The target is a lactoylglutathione lyase-like lyase from Cryptosporangium.

Target sequence: MISHINCVVLYVRDQQRSLEFYVDTLGWELRTDAWMADGTRWIDVAPPHARTRVALIAPPGGYVFPDTAAAPCTLTTEDAQATFHDLKGRGVEVTEPVVEAWATYLTVTDPDGYVYVVGENHD

Starting minibinder sequence: PSYLSLIRQLPEVVEKIDELEDDGGESEEERRRRRYRRLWQLVEIMAKMSIEDAEAFLEALKKAVQ

In silico complex, binder last:
């Protein structure tokens, strides 16, 4: 029986820059940072206590980054307004939260232009 | 368009979906939970697409509920 998604691969332009964004700026945990047998570097990160990791991987040769890229997943916050103020104060590209009856949500853009929808559920 | 501008259109679309579906007499709280769950499911789908594809998806959904 499959129990969970192991990881989601995200192609990045600069693995060290992305590592610093997710860990130092977003406050996520570095889970793996290792050199593979073929000489490539495997980095993955995750929010505290999360099982599923985001792998920050150098793309294969010939890969073309899109001008605008959807992130591999959406994100949840317990407090969208606090998240907005904290990340904006750190210089992160974030949008003003939109408040609805069912949610408060915003976007966060990472160093490669991946856009995450970040939501606070009002259920 | 932005992801936020597309997501803001979802409540009206979901309302029309709810009107078209026969739910067999759900309570008001059950309908609200189903509506909120559906809204988040559509956000999950759209946010993993390019903005262009998400816009096309939303337009197709609007057409389907007319």
């Amino acid at each position: 029986m499959i129990s969970h998604i192991n990881c989601v691969v995200l192609y990045v332009r600069d693995q060290q820059r992305s590592l610093e964004f997710y860990v130092d700026t977003l406050g996520w945990e570095l889970r793996t940072d290792a050199w593979m047998a073929d000489g490539t570097r495997w980095i993955d990160v995750a929010p505290p206590h999360a099982r599923t990791r985001v792998a920050l991987i150098a793309p294969p040769g010939g890969y073309v980054f899109p001008d605008t890229a959807a992130a591999p997943c959406t994100l949840t916050t317990e407090d969208a307004q606090a998240t907005f103020h904290d990340l904006k104060g750190r210089g992160v590209e974030v949008t003003e939260p939109v408040v609805e009856a069912w949610a408060t949500y915003l976007t966060v853009t990472d160093p490669d232009g991946y856009v995450y929808v970040v939501g606070e559920n009002h259920d | 368009p932005s992801y936020l501008s597309l997501i803001r259109q979802l409540p009206e679309v979901v309302e029309k979906i709810d009107e078209l579906e026969d739910d067999g007499g759900e309570s008001e709280e059950e309908r609200r939970r189903r509506r909120y769950r559906r809204l988040w499911q559509l956000v999950e789908i759209m946010a993993k697409m390019s903005i262009e594809d998400a816009e096309a998806f939303l337009e197709a959904l609007k057409k389907a509920v007319q």

Every structure and every effect on binding described here comes from computation, and none has been measured in an experiment.

The first variant puts E30Q into helix 2 of the starting design and is predicted to bind about as well as before. Neither glutamate nor glutamine keeps a steady contact with the target, so removing this negative charge probably matters little to the interface. The starting design remains the template, the design on which new mutations are made.

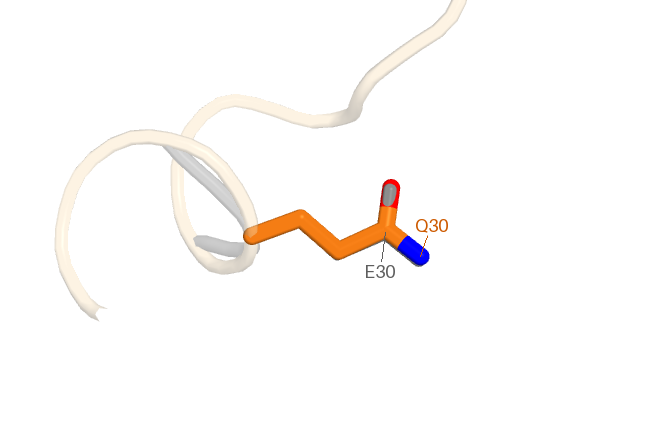
E30Q, with the old side chain in gray and the new one in orange; target residues are blue in close-ups, but none is near enough to appear here. Dashes in these pictures mark polar contacts in a single prediction; a bond that most other predictions lack is treated as absent in the text.

With L39M, also in helix 2, the binder is predicted to bind worse than the template. Methionine rests on the target's W102 as leucine does, but over in helix 1 the binder's L4 loses its contact with target V98. Branched leucine may fit the tryptophan ring more snugly than a flexible methionine, helping to hold the whole binder in position. L39 stays.

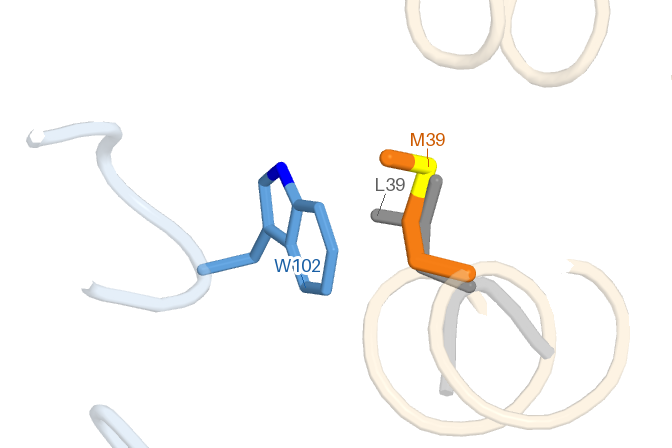
L39M beside the target's W102.

A47R gives a variant that is predicted to bind far worse. In the template, this helix 2 alanine lies against the target's V117, on a strand; with arginine, the binder has no reliable placement on the target. A methyl group suits close packing against valine, whereas a long, charged side chain probably finds neither room nor a polar partner there. The mutation is dropped.

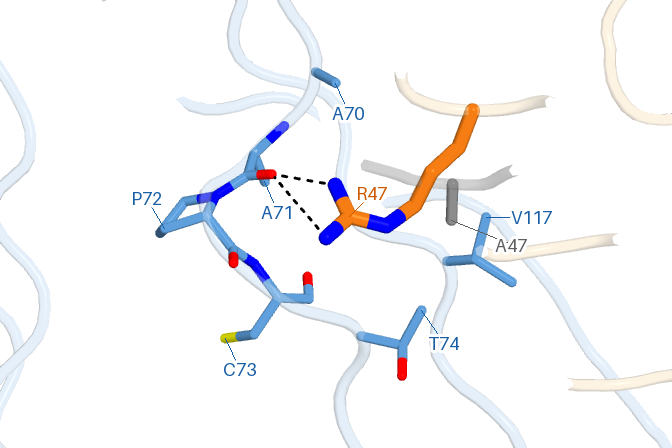
A47R with target residues A70 to T74 and V117.

The next variant pairs V43W with E44R in helix 2, and its predicted binding is far worse. The binder's V43 ordinarily touches target W102, while its E44 lies against target T74 and forms a hydrogen bond with it. The variant's position is too uncertain for new contacts to be read. Tryptophan may crowd W102, and the charge reversal may cost the hydrogen bond, but the two effects cannot be separated. Neither mutation is kept.

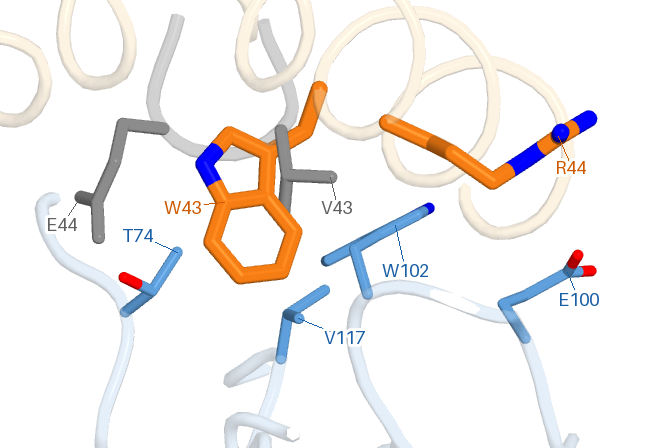
V43W and E44R among the target's T74, E100, W102 and V117.

In helix 1, R8W is predicted to make the binder bind much worse. The original arginine leans on the target's V98, presumably through the hydrocarbon part of its side chain, and the tryptophan variant settles into no convincing complex. A hydrophobic partner does not guarantee that a more hydrophobic residue will fit. This spot may need a slender, flexible chain with a charged tip, and the template keeps R8.

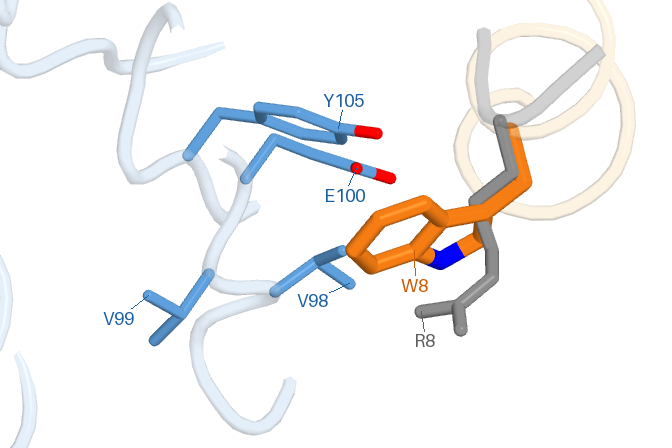
R8W, with the variant laid onto the template's pose, near target residues V98, V99, E100 and Y105.

Combining V43M with E44Y yields a binder predicted to bind far worse than the template. No dependable arrangement emerges to replace the original contacts with target W102 and T74. Methionine keeps binder position 43 hydrophobic but lengthens it, and tyrosine puts a large ring where a carboxylate makes a hydrogen bond. Either could keep helix 2 from lying close to the target, and both are discarded.

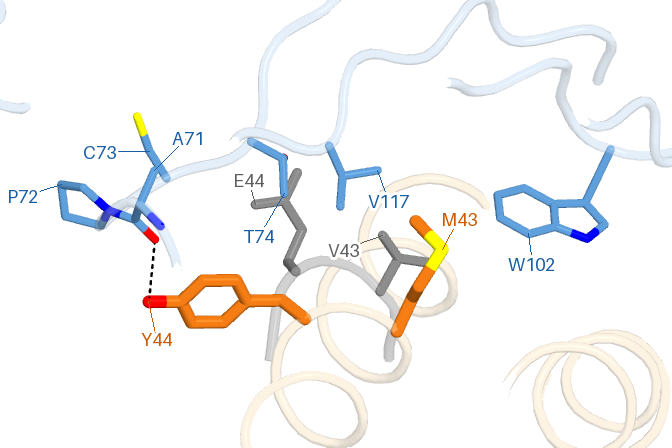
V43M and E44Y with the target's A71 to T74, W102 and V117.

A variant carrying R8S and Y36R, one in each of the first two helices, is predicted to bind far worse. In the template, R8 meets target V98, and Y36 lies against target A101, W102 and D123. The variant cannot be placed with confidence. Serine is probably too short to reach V98, and arginine gives up an aromatic ring beside W102, though the share of each in the loss is unknown. The template is unchanged.

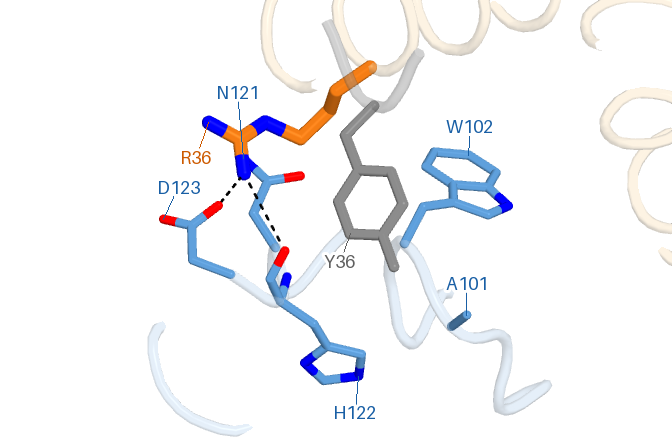
Y36R near target residues A101, W102, N121, H122 and D123.

When V43I and K48W are made together in helix 2, predicted binding is much worse. The template's V43 sits on target W102, while its K48 only grazes the target loop at A70, A71 and P72. How the variant would dock is unresolved. Isoleucine adds just one carbon, but possibly in a tight spot, and tryptophan may be too bulky for the loop. Either could be responsible, and neither is carried forward.

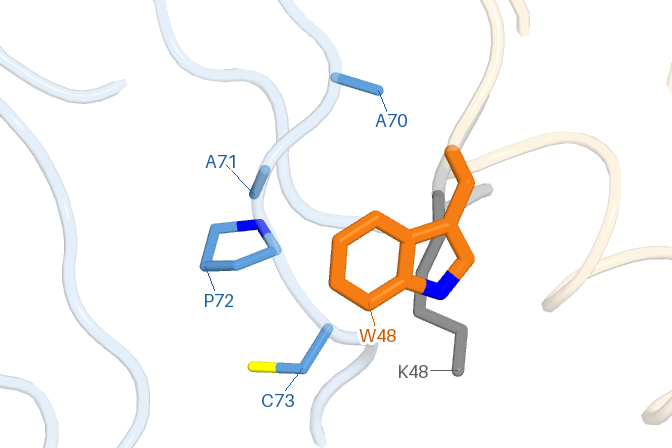
K48W beside the target's A70, A71, P72 and C73.

The single mutation L39A leaves the binder predicted to bind far worse. Alanine removes most of the side chain that meets target W102, and no well-defined complex remains. Together with the milder loss from methionine, this suggests that binder position 39 needs hydrophobic bulk to reach the ring and also benefits from the particular shape of leucine. L39 is retained.

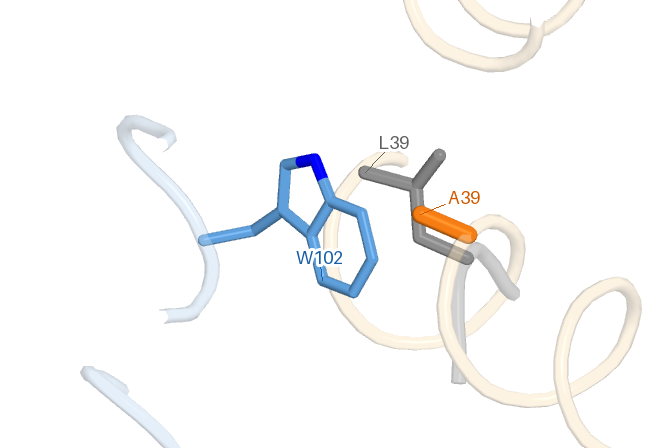
L39A and the target's W102.

P11M, in helix 1, produces a variant predicted to bind far worse. The proline only brushes target W102, yet with methionine the binder's placement becomes unreliable. So light a contact does not explain so large a loss. Proline restricts the backbone and may shape this part of the helix, or the longer methionine may simply lack room. The template keeps its proline.

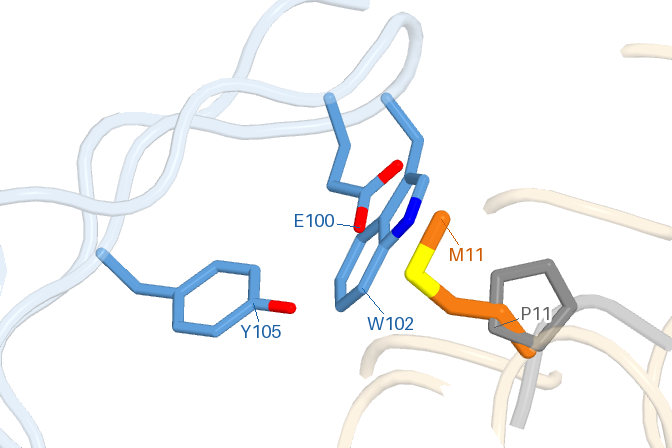
P11M, with the variant superimposed on the template's pose, alongside target E100, W102 and Y105.

With L4I, near the start of helix 1, the binder is predicted to bind better. Leucine contacts the target's T95, V98, Y105, L106 and T107, whereas isoleucine keeps only the strand residues Y105, L106 and T107. The contacts alone therefore do not account for the gain. Isoleucine has the same size but branches nearer the backbone, which may fit the strand surface more closely. This variant becomes the template.

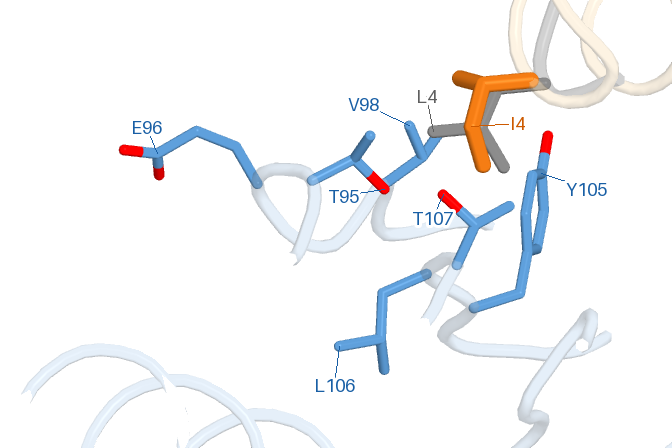
L4I with target residues T95, E96, V98, Y105, L106 and T107.

Adding S50T, in the loop after the binder's helix 2, leaves predicted binding essentially unchanged. Serine has no lasting contact with the target, and threonine just skims target T68 and A70. The extra methyl group apparently buries too little surface to matter on its own. The template continues with L4I alone.

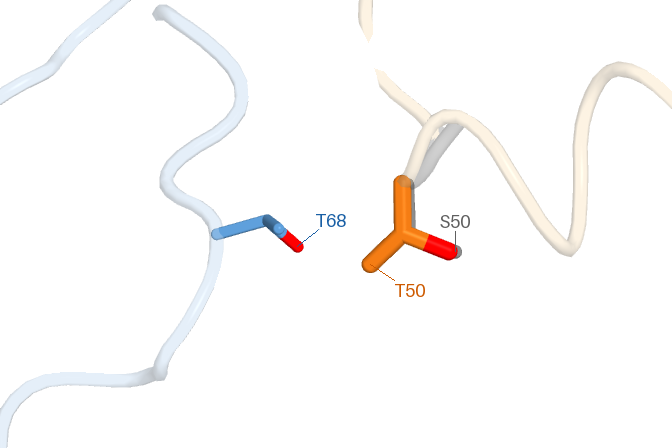
S50T near the target's T68.

The helix 1 pair I4W and R8F is predicted to bind far worse than the template. These mutations replace the isoleucine on target Y105, L106 and T107 and the arginine on target V98, and the resulting complex is too uncertain to interpret. Two rigid rings on the same face of the helix may hold it away from the strands. That would agree with R8W, although neither mutation is isolated here. Both are set aside.

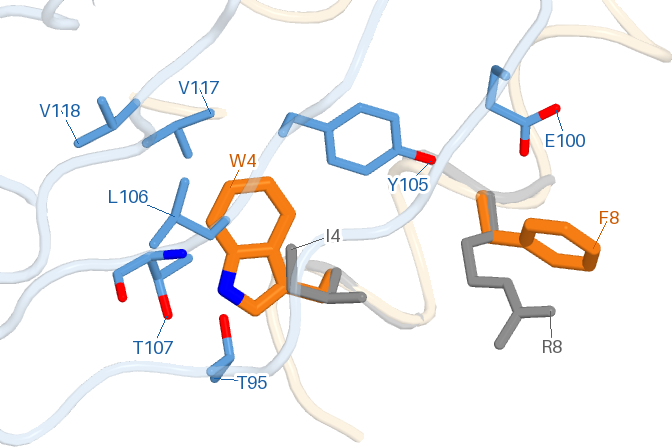
I4W and R8F, with the variant laid onto the template's pose, among target residues including T95, E100, Y105, T107 and V117.

A variant joining K48V to S50T is predicted to bind far better. Where lysine only grazes target A70 and P72, valine packs against target C73, and the binder's T50 again skims target T68 and A70. Elsewhere, the binder's I4 gains contacts with target T95 and V98 and its I51 with target T68, while its W40 loses target N121.

Since S50T alone makes no real difference on the same template, K48V is the likely source of the gain, though it may depend on the threonine. A compact hydrophobic side chain plausibly suits this largely nonpolar stretch of target loop better than a long, charged one, letting the binder settle more closely. Both mutations join L4I in the new template.

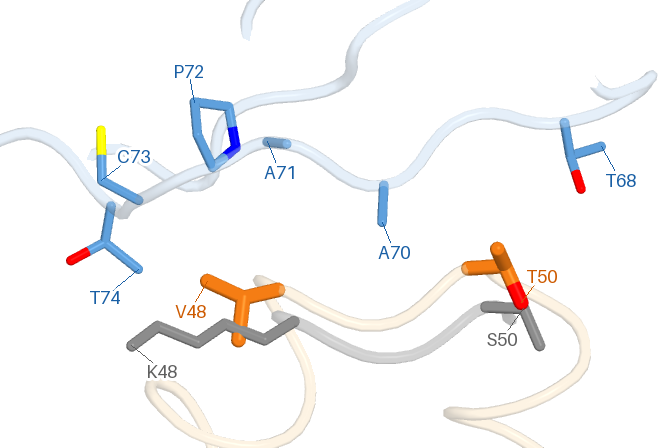
K48V and S50T along the target's T68 and A70 to T74.

Making Y3Q and E44Y on this template gives a binder predicted to bind much worse. The binder's Y3 rests on target V115, whereas glutamine leaves it and makes only a glancing contact with target T107. Tyrosine at binder position 44 still lies against target T74 but does not form glutamate's hydrogen bond. The binder's W40 regains target N121, and its E52 no longer packs against target T68. Lost hydrophobic cover on V115 and the missing hydrogen bond are both plausible causes, and neither mutation is adopted.

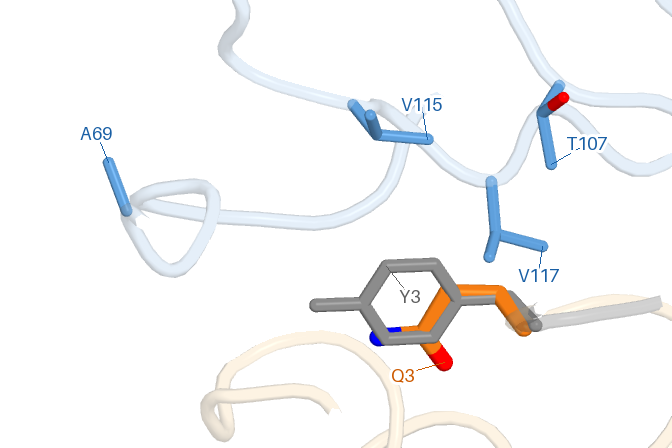
Y3Q with target residues A69, T107, V115 and V117.

For I4V together with A47Y, the prediction is far worse binding. The template's I4 spans target T95, V98, Y105 and T107, and its A47 sits against target V117; the variant has no trustworthy bound position. Valine may underfill the first site, while tyrosine may overfill the second. Crowding would be consistent with A47R, but a cost from I4V cannot be excluded. The template stands.

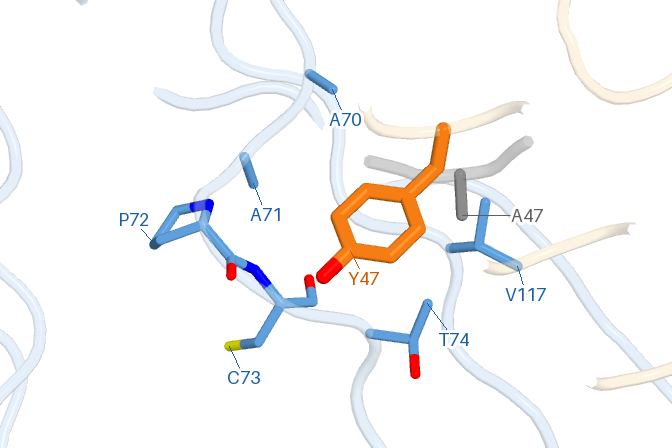
A47Y beside the target's A70 to T74 and V117.

R8L combined with E44M is predicted to bind far worse. Both mutations exchange a charged binder residue for a hydrophobic one, at the contacts with target V98 and T74 respectively, and no clear docking arrangement results. Methionine cannot reproduce the carboxylate's hydrogen bond, and leucine lacks the reach and charge of arginine. Either loss could outweigh the added nonpolar surface, and the pair is not kept.

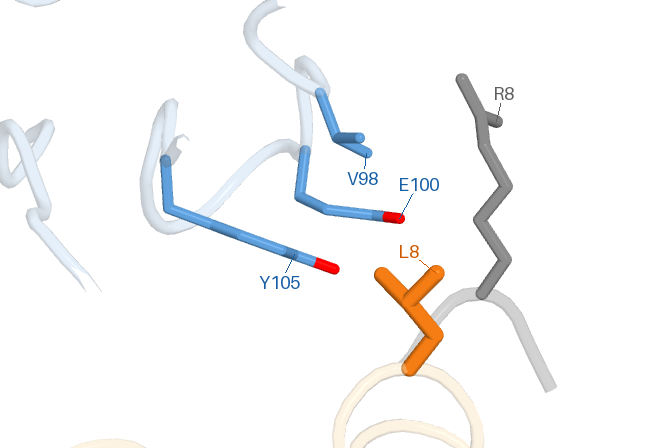
R8L near target residues V98, E100 and Y105.

With Y3H and Y36F, the binder is predicted to bind much worse than the template. Histidine hardly reaches target V115, while phenylalanine preserves the contacts with target A101 and W102. Other parts of the binder loosen: I4 loses target V98, I7 loses target W102, and E44 loses its hydrogen bond to target T74. The weaker contact at position 3 echoes the Y3Q variant and makes histidine a reasonable suspect, but the missing hydroxyl at position 36 may also contribute. Both tyrosines stay.

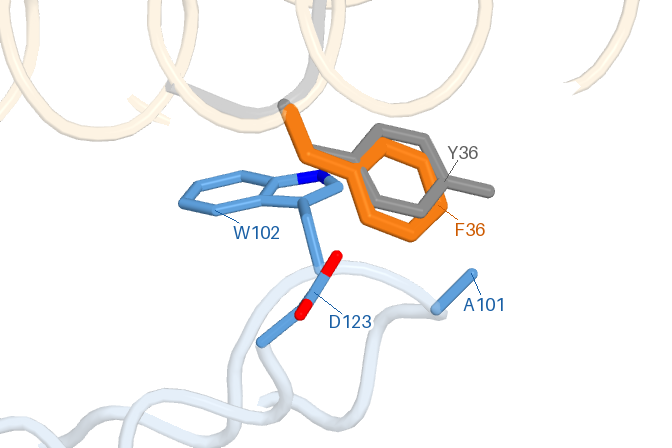
Y36F with the target's A101, W102 and D123.

The best design overall carries L4I, K48V and S50T. It is predicted to bind far better than the starting design, and its interface is modelled with confidence.

Final sequence: PSYISLIRQLPEVVEKIDELEDDGGESEEERRRRRYRRLWQLVEIMAVMTIEDAEAFLEALKKAVQ

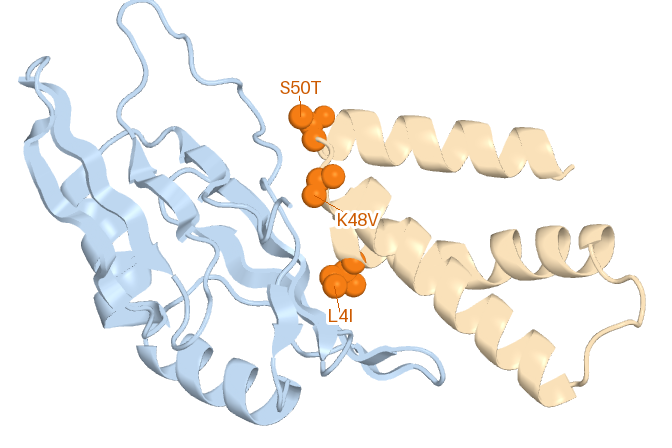
The whole final complex, with the target in pale blue, the binder in pale orange and the side chains changed by L4I, K48V and S50T as orange spheres.

The predictions favor a binder that surrounds the target's W102 and lays closely fitted hydrophobic side chains on the neighboring strands. Binder residues I7, P11, Y36, L39, W40 and V43 all meet that tryptophan. Single mutations support leucine at 39 and proline at 11, while the case for Y36 and V43 rests on paired mutations. I7 and W40 also reach the strands, but their importance is inferred from contacts alone.

Along those strands, the favored binder has isoleucine at 4 against target Y105 and T107, arginine at 8 against target V98, and a small residue, alanine, at 47 against target V117. Paired mutations also point to keeping tyrosine at 3 on target V115 and glutamate at 44 for its hydrogen bond to target T74. At the target loop from T68 to C73, the predictions favor a compact hydrophobic valine at binder position 48, accompanied by T50, with I51 and E52 of helix 3 resting on target T68 and E52 hydrogen-bonding to it.

The changes to avoid are large side chains at binder position 47, replacement of R8 or P11, and trimming of L39. Variants that enlarge V43 or give up E44 are also consistently predicted to bind far worse, though always with a second mutation present. On this surface, predicted binding appears to gain more from a compact side chain of suitable shape than from added bulk.